# Design review: a minibinder against an NlpC/P60 domain

The starting design is a 63-residue minibinder that lays its β-sheet against an NlpC/P60 domain-containing protein from Synergistaceae.

Target sequence: MMNDKINRLIGLPWGFGPGQTDCLRLSIAAQETYGRAIPLVWDYTPENYEARTRDIRRELEKIAHKIEAPEPGAVILFDFSPFYHLGTFINGNHFLHIPRGGTSRLTRWSVPYRKITIGIYKISEVPLW

Starting design: MERKEIIRYKGYKIEIYYNDEEDIAFIFLYPEGETEYTLRAIIKRKDVDEYIAALKKYLAKLQ

All structures and binding effects here are computed rather than measured, and may be mistaken.

The binder's Y17, F26 and F28 cover a helical stretch of the target comprising V111, P112, Y113, K115 and I116, while binder Y30 and Y37 hydrogen-bond to K115. Around this patch, binder E2 pairs with target R108, and E22 reaches from a binder loop to hydrogen-bond with target H97, T107 and Y113. On the binder's fourth strand, R40 forms a salt bridge with target D79, and I42 rests against target F80.

Each design is compared with the baseline, the best design so far. Substitutions always refer to the binder.

## 1. Y17F, E21M and F26E

Introducing Y17F, E21M and F26E is predicted to lower binding sharply. No reliable pose emerges. Y17F removes a hydroxyl beside the target helix, and E21M alters a loop residue that only grazes target R105. F26E replaces a ring lying against target P112 and Y113 with a carboxylate. Burying that charge is plausibly costly, though its effect is not isolated.

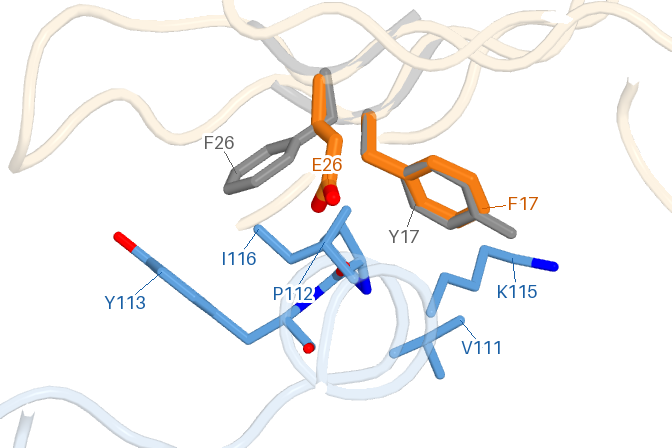
Y17F and F26E overlaid on the baseline pose, with old side chains gray, new ones orange, and target V111, P112, Y113, K115 and I116 blue. Dashes in these pictures mark polar contacts in a single prediction; the text counts only contacts that most of the models share.

## 2. E2Q, F26Y and I42E

Per the model, binding after E2Q, F26Y and I42E moves far below the baseline. The binder's placement becomes uncertain. Glutamine cannot keep the salt bridge to target R108, tyrosine adds a hydroxyl to the ring covering target P112, and glutamate brings charge to target F80. Any of these could contribute.

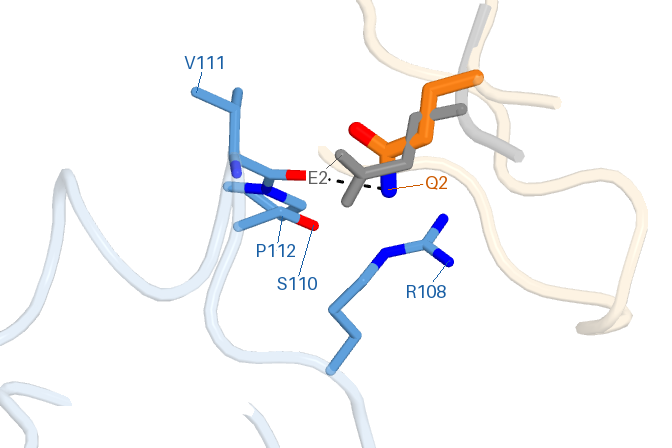
E2Q beside target R108, S110, V111 and P112.

## 3. E21M, E22R and R40I

With E21M, E22R and R40I, the binder is expected to bind much less tightly. It finds no convincing pose. E22R puts a long, positive donor where an acceptor met target H97, T107 and Y113, and R40I removes the charge paired with target D79. These probably matter more than the peripheral E21M.

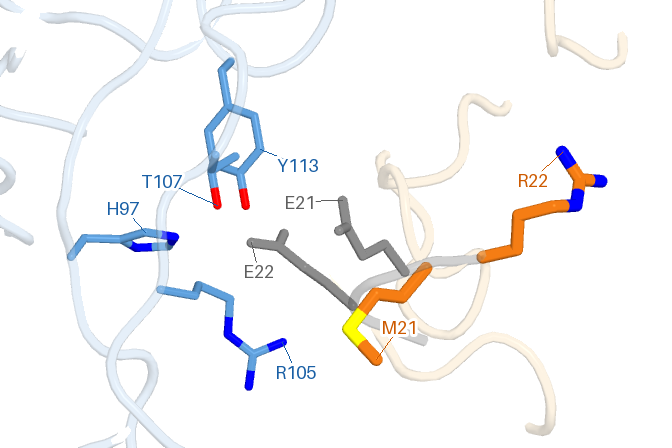
E22R and E21M overlaid on the baseline pose, near target H97, R105, T107 and Y113.

## 4. Y30E

The predicted interface for Y30E is far worse than the baseline's. On the binder's third strand, Y30 hydrogen-bonds to target K115. Glutamate might seem a natural partner for lysine, yet no dependable complex results, suggesting that the ring's reach or bulk matters.

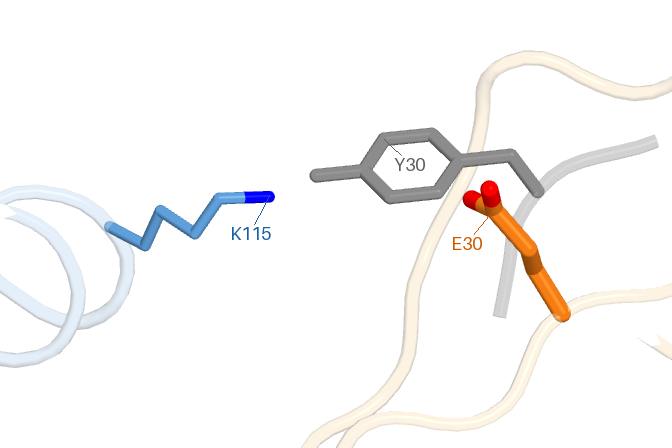
Y30E beside target K115.

## 5. E22N

The model suggests that E22N enhances recognition of the target. Asparagine keeps the loop's hydrogen bonds to target H97, T107 and Y113 and adds one to R105, although glutamate's packing against R105 and Y113 goes. An amide both donates and accepts hydrogen bonds, which may suit this polar site.

Elsewhere, binder I42 gains contact with target I116, while binder E2 loses its salt bridge to R108 and binder Y37 stops packing against K115. E22N joins the baseline.

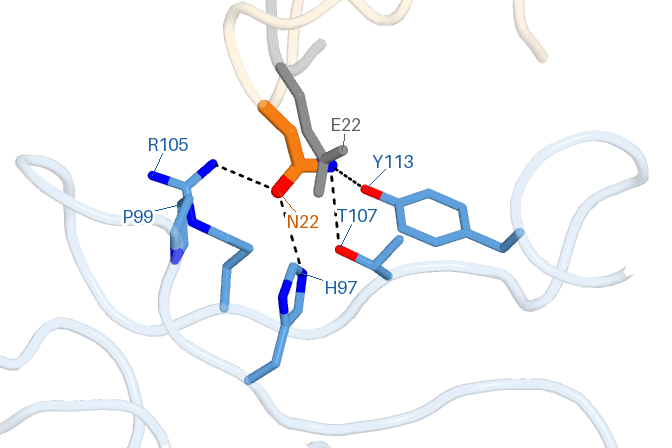
E22N among target H97, P99, R105, T107 and Y113.

## 6. N19L

According to the structural model, N19L greatly decreases binding. On the second strand, asparagine only brushes target Y113, whereas leucine lies against both P112 and Y113. Binder E2 also regains target R108, and binder R40 meets target F80.

However, binder E2 leaves target P112, and the binder loop loses hydrogen bonds from E21 to target R105 and from N22 to target H97. In this background, the disturbance may outweigh the added packing. The baseline keeps N19.

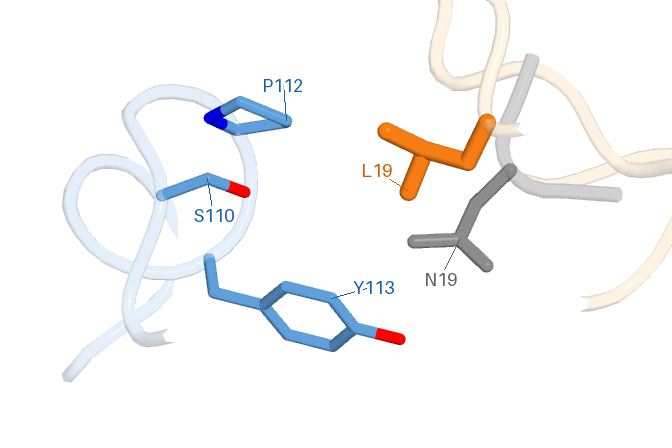
N19L beside target S110, P112 and Y113.

## 7. K46S

Introducing K46S is predicted to lower binding. Neither residue at this position in the binder's helix makes lasting contact with the target. Binder N22 loses its hydrogen bond to target H97, and binder I42 leaves target I116, but the contacts do not explain how the substitution causes this.

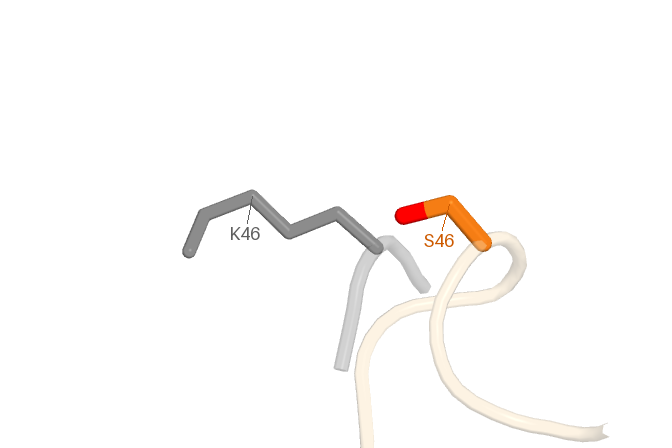
K46S, with no target residue near enough to draw.

## 8. E2I

Modelled binding after E2I falls steeply relative to the baseline. On the first strand, E2 hydrogen-bonds to target S110 and rests against P112; with isoleucine, the binder cannot be placed reliably. This baseline already lacks the salt bridge to target R108, so the lost hydrogen bond is a plausible cause.

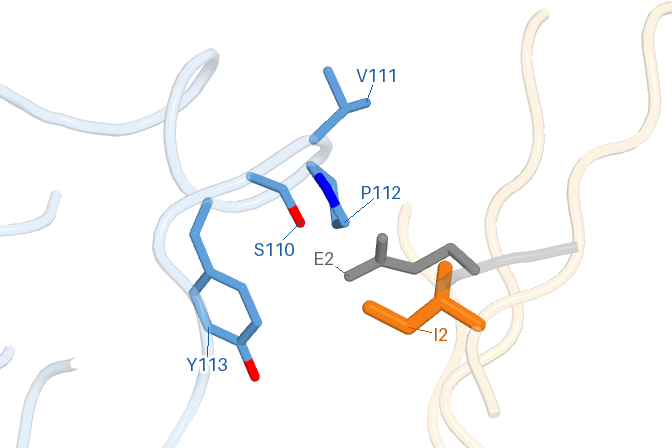
E2I beside target S110, V111, P112 and Y113.

## 9. E2I, R40N and A60V

With E2I, R40N and A60V, the binder is expected to hold far less tightly. Its pose is unresolved. R40N removes the charge facing target D79, while A60V changes a helix position with no stable target contact. E2I is very damaging alone, so little can be inferred about its companions.

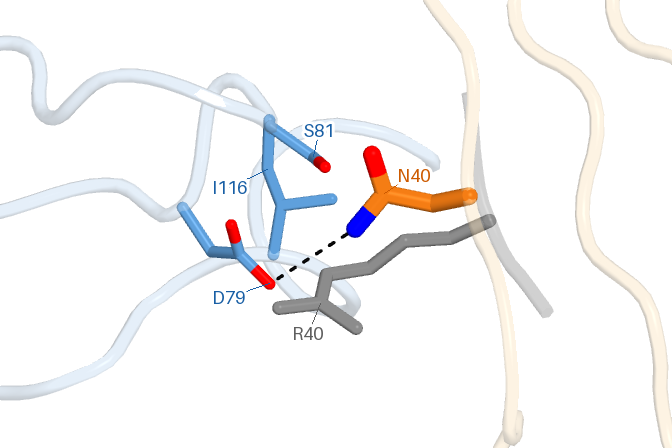
R40N near target D79, S81 and I116.

## 10. E15A, N22L and F26K

The interface for E15A, N22L and F26K is computed to be much poorer than the baseline's. No trustworthy arrangement appears. Binder E15 only skims target K115, so the other changes look more disruptive: leucine cannot reproduce N22's side-chain hydrogen bonds, and lysine puts charge where F26 covers target P112, Y113 and I116.

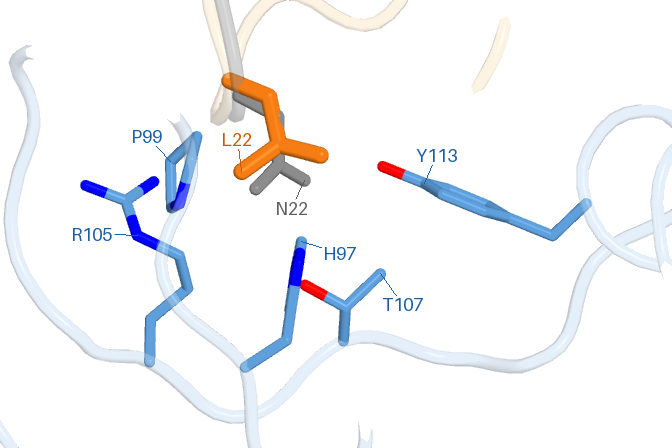
N22L overlaid on the baseline pose, near target H97, R105, T107 and Y113.

## 11. I24T

The model suggests that I24T severely hinders recognition. Binder I24 makes only glancing contact with target Y113, yet threonine leaves no reliable pose. The contacts do not explain so large an effect; isoleucine may support its nonpolar neighbors on the sheet.

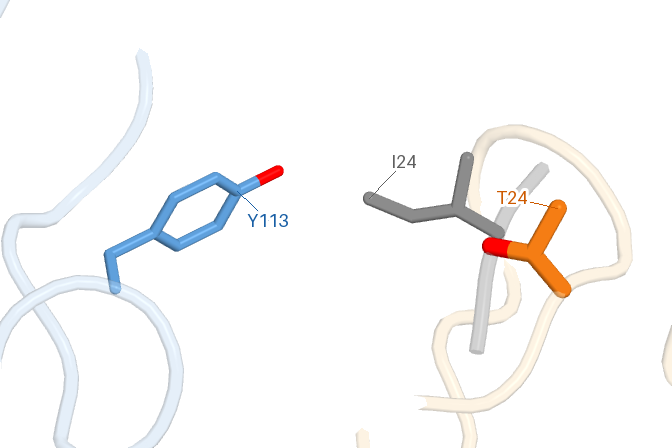
I24T beside target Y113.

## 12. Y30D

According to the structural model, Y30D strongly decreases binding. The tyrosine that hydrogen-bonds to target K115 gives way to a much shorter acid, and the complex becomes uncertain. As with Y30E, opposite charge seems a poor replacement for the ring and its hydroxyl.

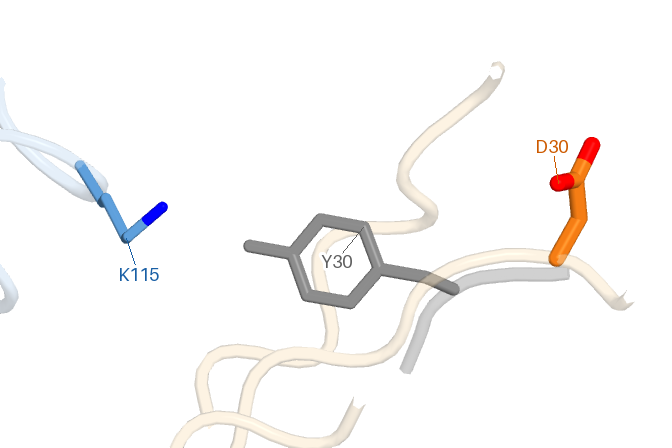
Y30D overlaid on the baseline pose, beside target K115.

## 13. Y17L

Introducing Y17L is expected to lower binding substantially. On the second strand, tyrosine spans target V111, P112 and K115, whereas leucine yields no settled pose. Hydrophobicity alone appears insufficient, perhaps because covering this stretch takes a broad, flat ring.

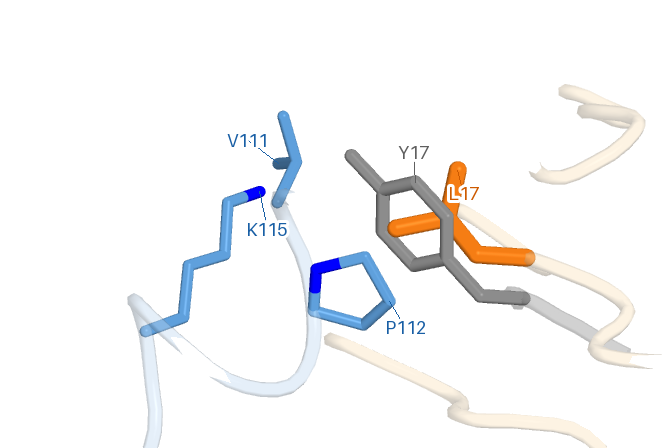
Y17L beside target V111, P112 and K115.

## 14. Y17V, N22L and F26V

Per the model, binding after Y17V, N22L and F26V drops far below the baseline. The binder has no clear placement. The valines shrink side chains that cover target P112 and its neighbors, while leucine removes the loop's hydrogen-bonding amide. Packing and polar losses cannot be separated here.

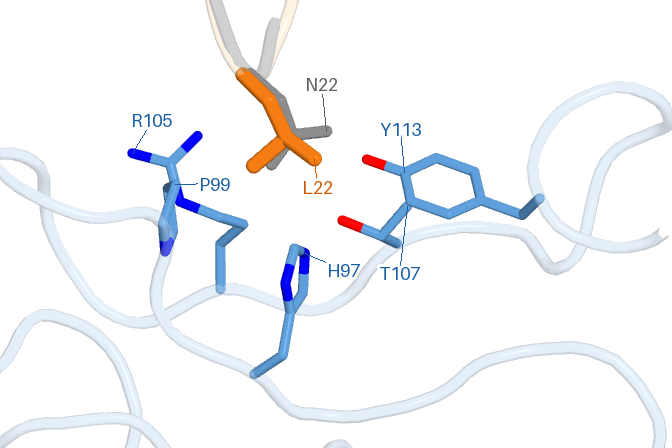
N22L overlaid on the baseline pose, among target H97, P99, R105, T107 and Y113.

## 15. N19L, N22E and R40H

With N19L, N22E and R40H, the binder is expected to bind more tightly. Leucine again covers target P112 and Y113. The restored glutamate hydrogen-bonds to target T107 and Y113 and lies against Y113, without asparagine's bonds to H97 and R105. Histidine trades the salt bridge with target D79 for a hydrogen bond to its backbone, and rests against both D79 and I116. Binder E2 recovers target R108, while binder E21 loses its bond to target R105 and binder I42 leaves target I116.

N19L fares badly alone in design 6, so context evidently matters. Leucine may be more compatible with E22, with H40 or with both. All three substitutions enter the baseline.

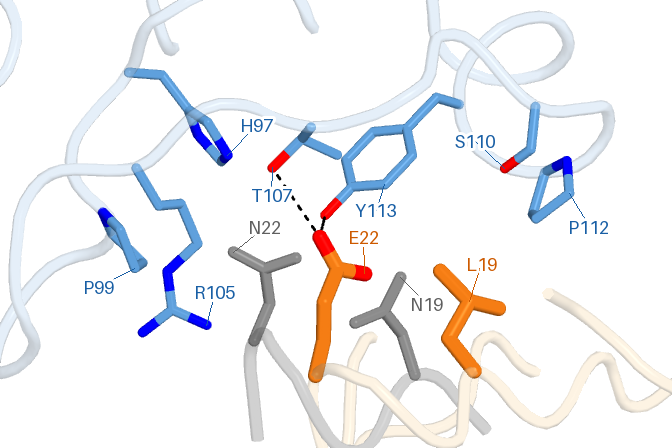
N22E and N19L near target H97, R105, T107, P112 and Y113.

## 16. E2Q, Y17R and L19Y

The modelled interface for E2Q, Y17R and L19Y is far worse than the baseline's. No credible pose remains. Glutamine removes the charge paired with target R108, arginine replaces a ring beside the positive target K115, and tyrosine may crowd target P112 and Y113. Their individual effects are unknown.

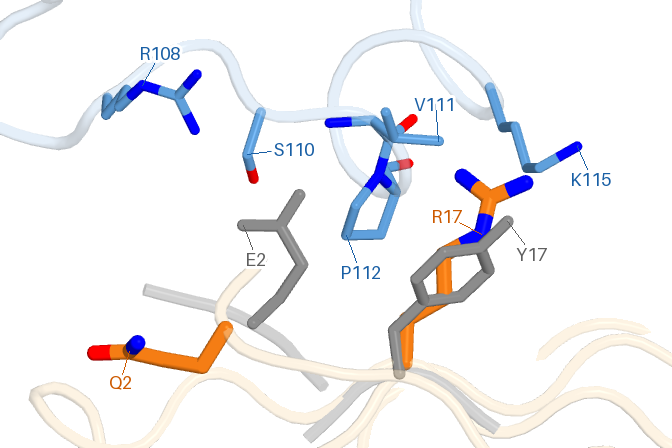
Y17R and E2Q overlaid on the baseline pose, near target R108, S110, P112 and K115.

## 17. E22V

The model suggests that E22V greatly hinders recognition. Glutamate's hydrogen bonds to target T107 and Y113 vanish along with its packing, and valine merely grazes target R105. This isolated change supports a need for a polar side chain here.

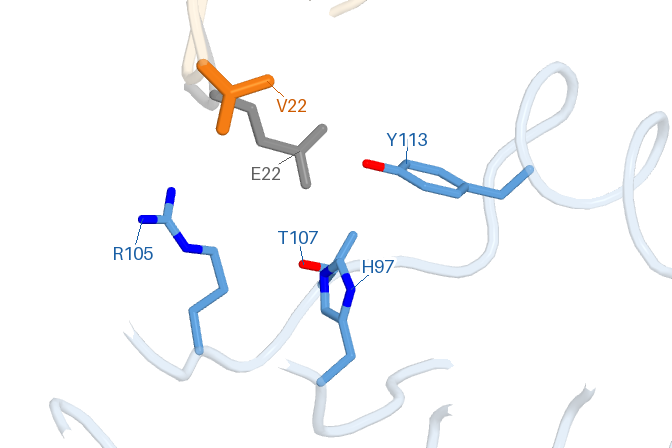
E22V near target H97, R105, T107 and Y113.

## 18. L19R, E22D and F28S

According to the structural model, L19R, E22D and F28S together decrease binding sharply. The pose is indeterminate. Arginine brings charge to target P112 and Y113, aspartate shortens the loop's reach toward target T107, and serine removes a ring covering target P112, K115 and I116. Each could contribute, and the baseline stands.

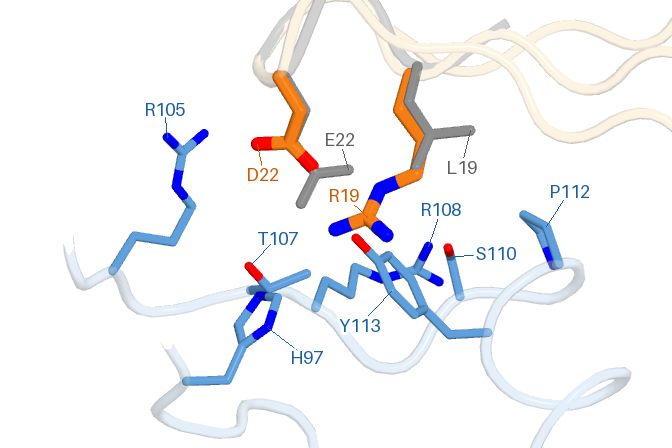
L19R and E22D overlaid on the baseline pose, near target R105, T107, P112 and Y113.

## The resulting design and what the target wants

Design 15 is the best overall, with a confidently modelled interface and predicted binding far better than the start's. Because position 22 returns to glutamate, its net substitutions are N19L and R40H.

Final design: MERKEIIRYKGYKIEIYYLDEEDIAFIFLYPEGETEYTLHAIIKRKDVDEYIAALKKYLAKLQ

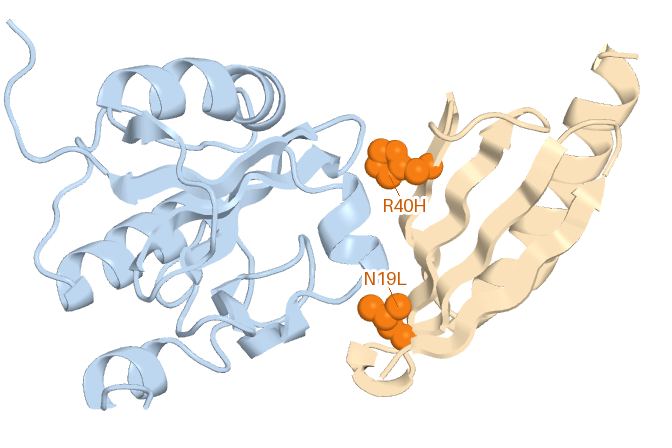
The final complex, with the target pale blue, the binder pale orange, and the N19L and R40H side chains as orange spheres.

The predictions favor a broad nonpolar face over the target helix around P112. Binder Y17, F26 and F28 supply aromatic rings, though only Y17 is tested alone. Leucine at 19 extends this face and is favored in the company of E22 and H40, but not of N22 and R40.

Around that core, they favor specific polar partners. Binder position 22 suits glutamate or asparagine, hydrogen-bonded to target T107 and Y113. Position 2 suits glutamate near target R108 and S110, and position 30 suits tyrosine facing target K115, which binder E15 and Y37 also engage. On the fourth strand, H40 meets target D79 and I116, while I42 covers target F80.

The predictions argue against charged or small residues in the aromatic face, acids at 30, nonpolar residues at 2 or 22, and threonine at 24. Even positions with little direct contact, such as binder I24 and K46, are best changed cautiously.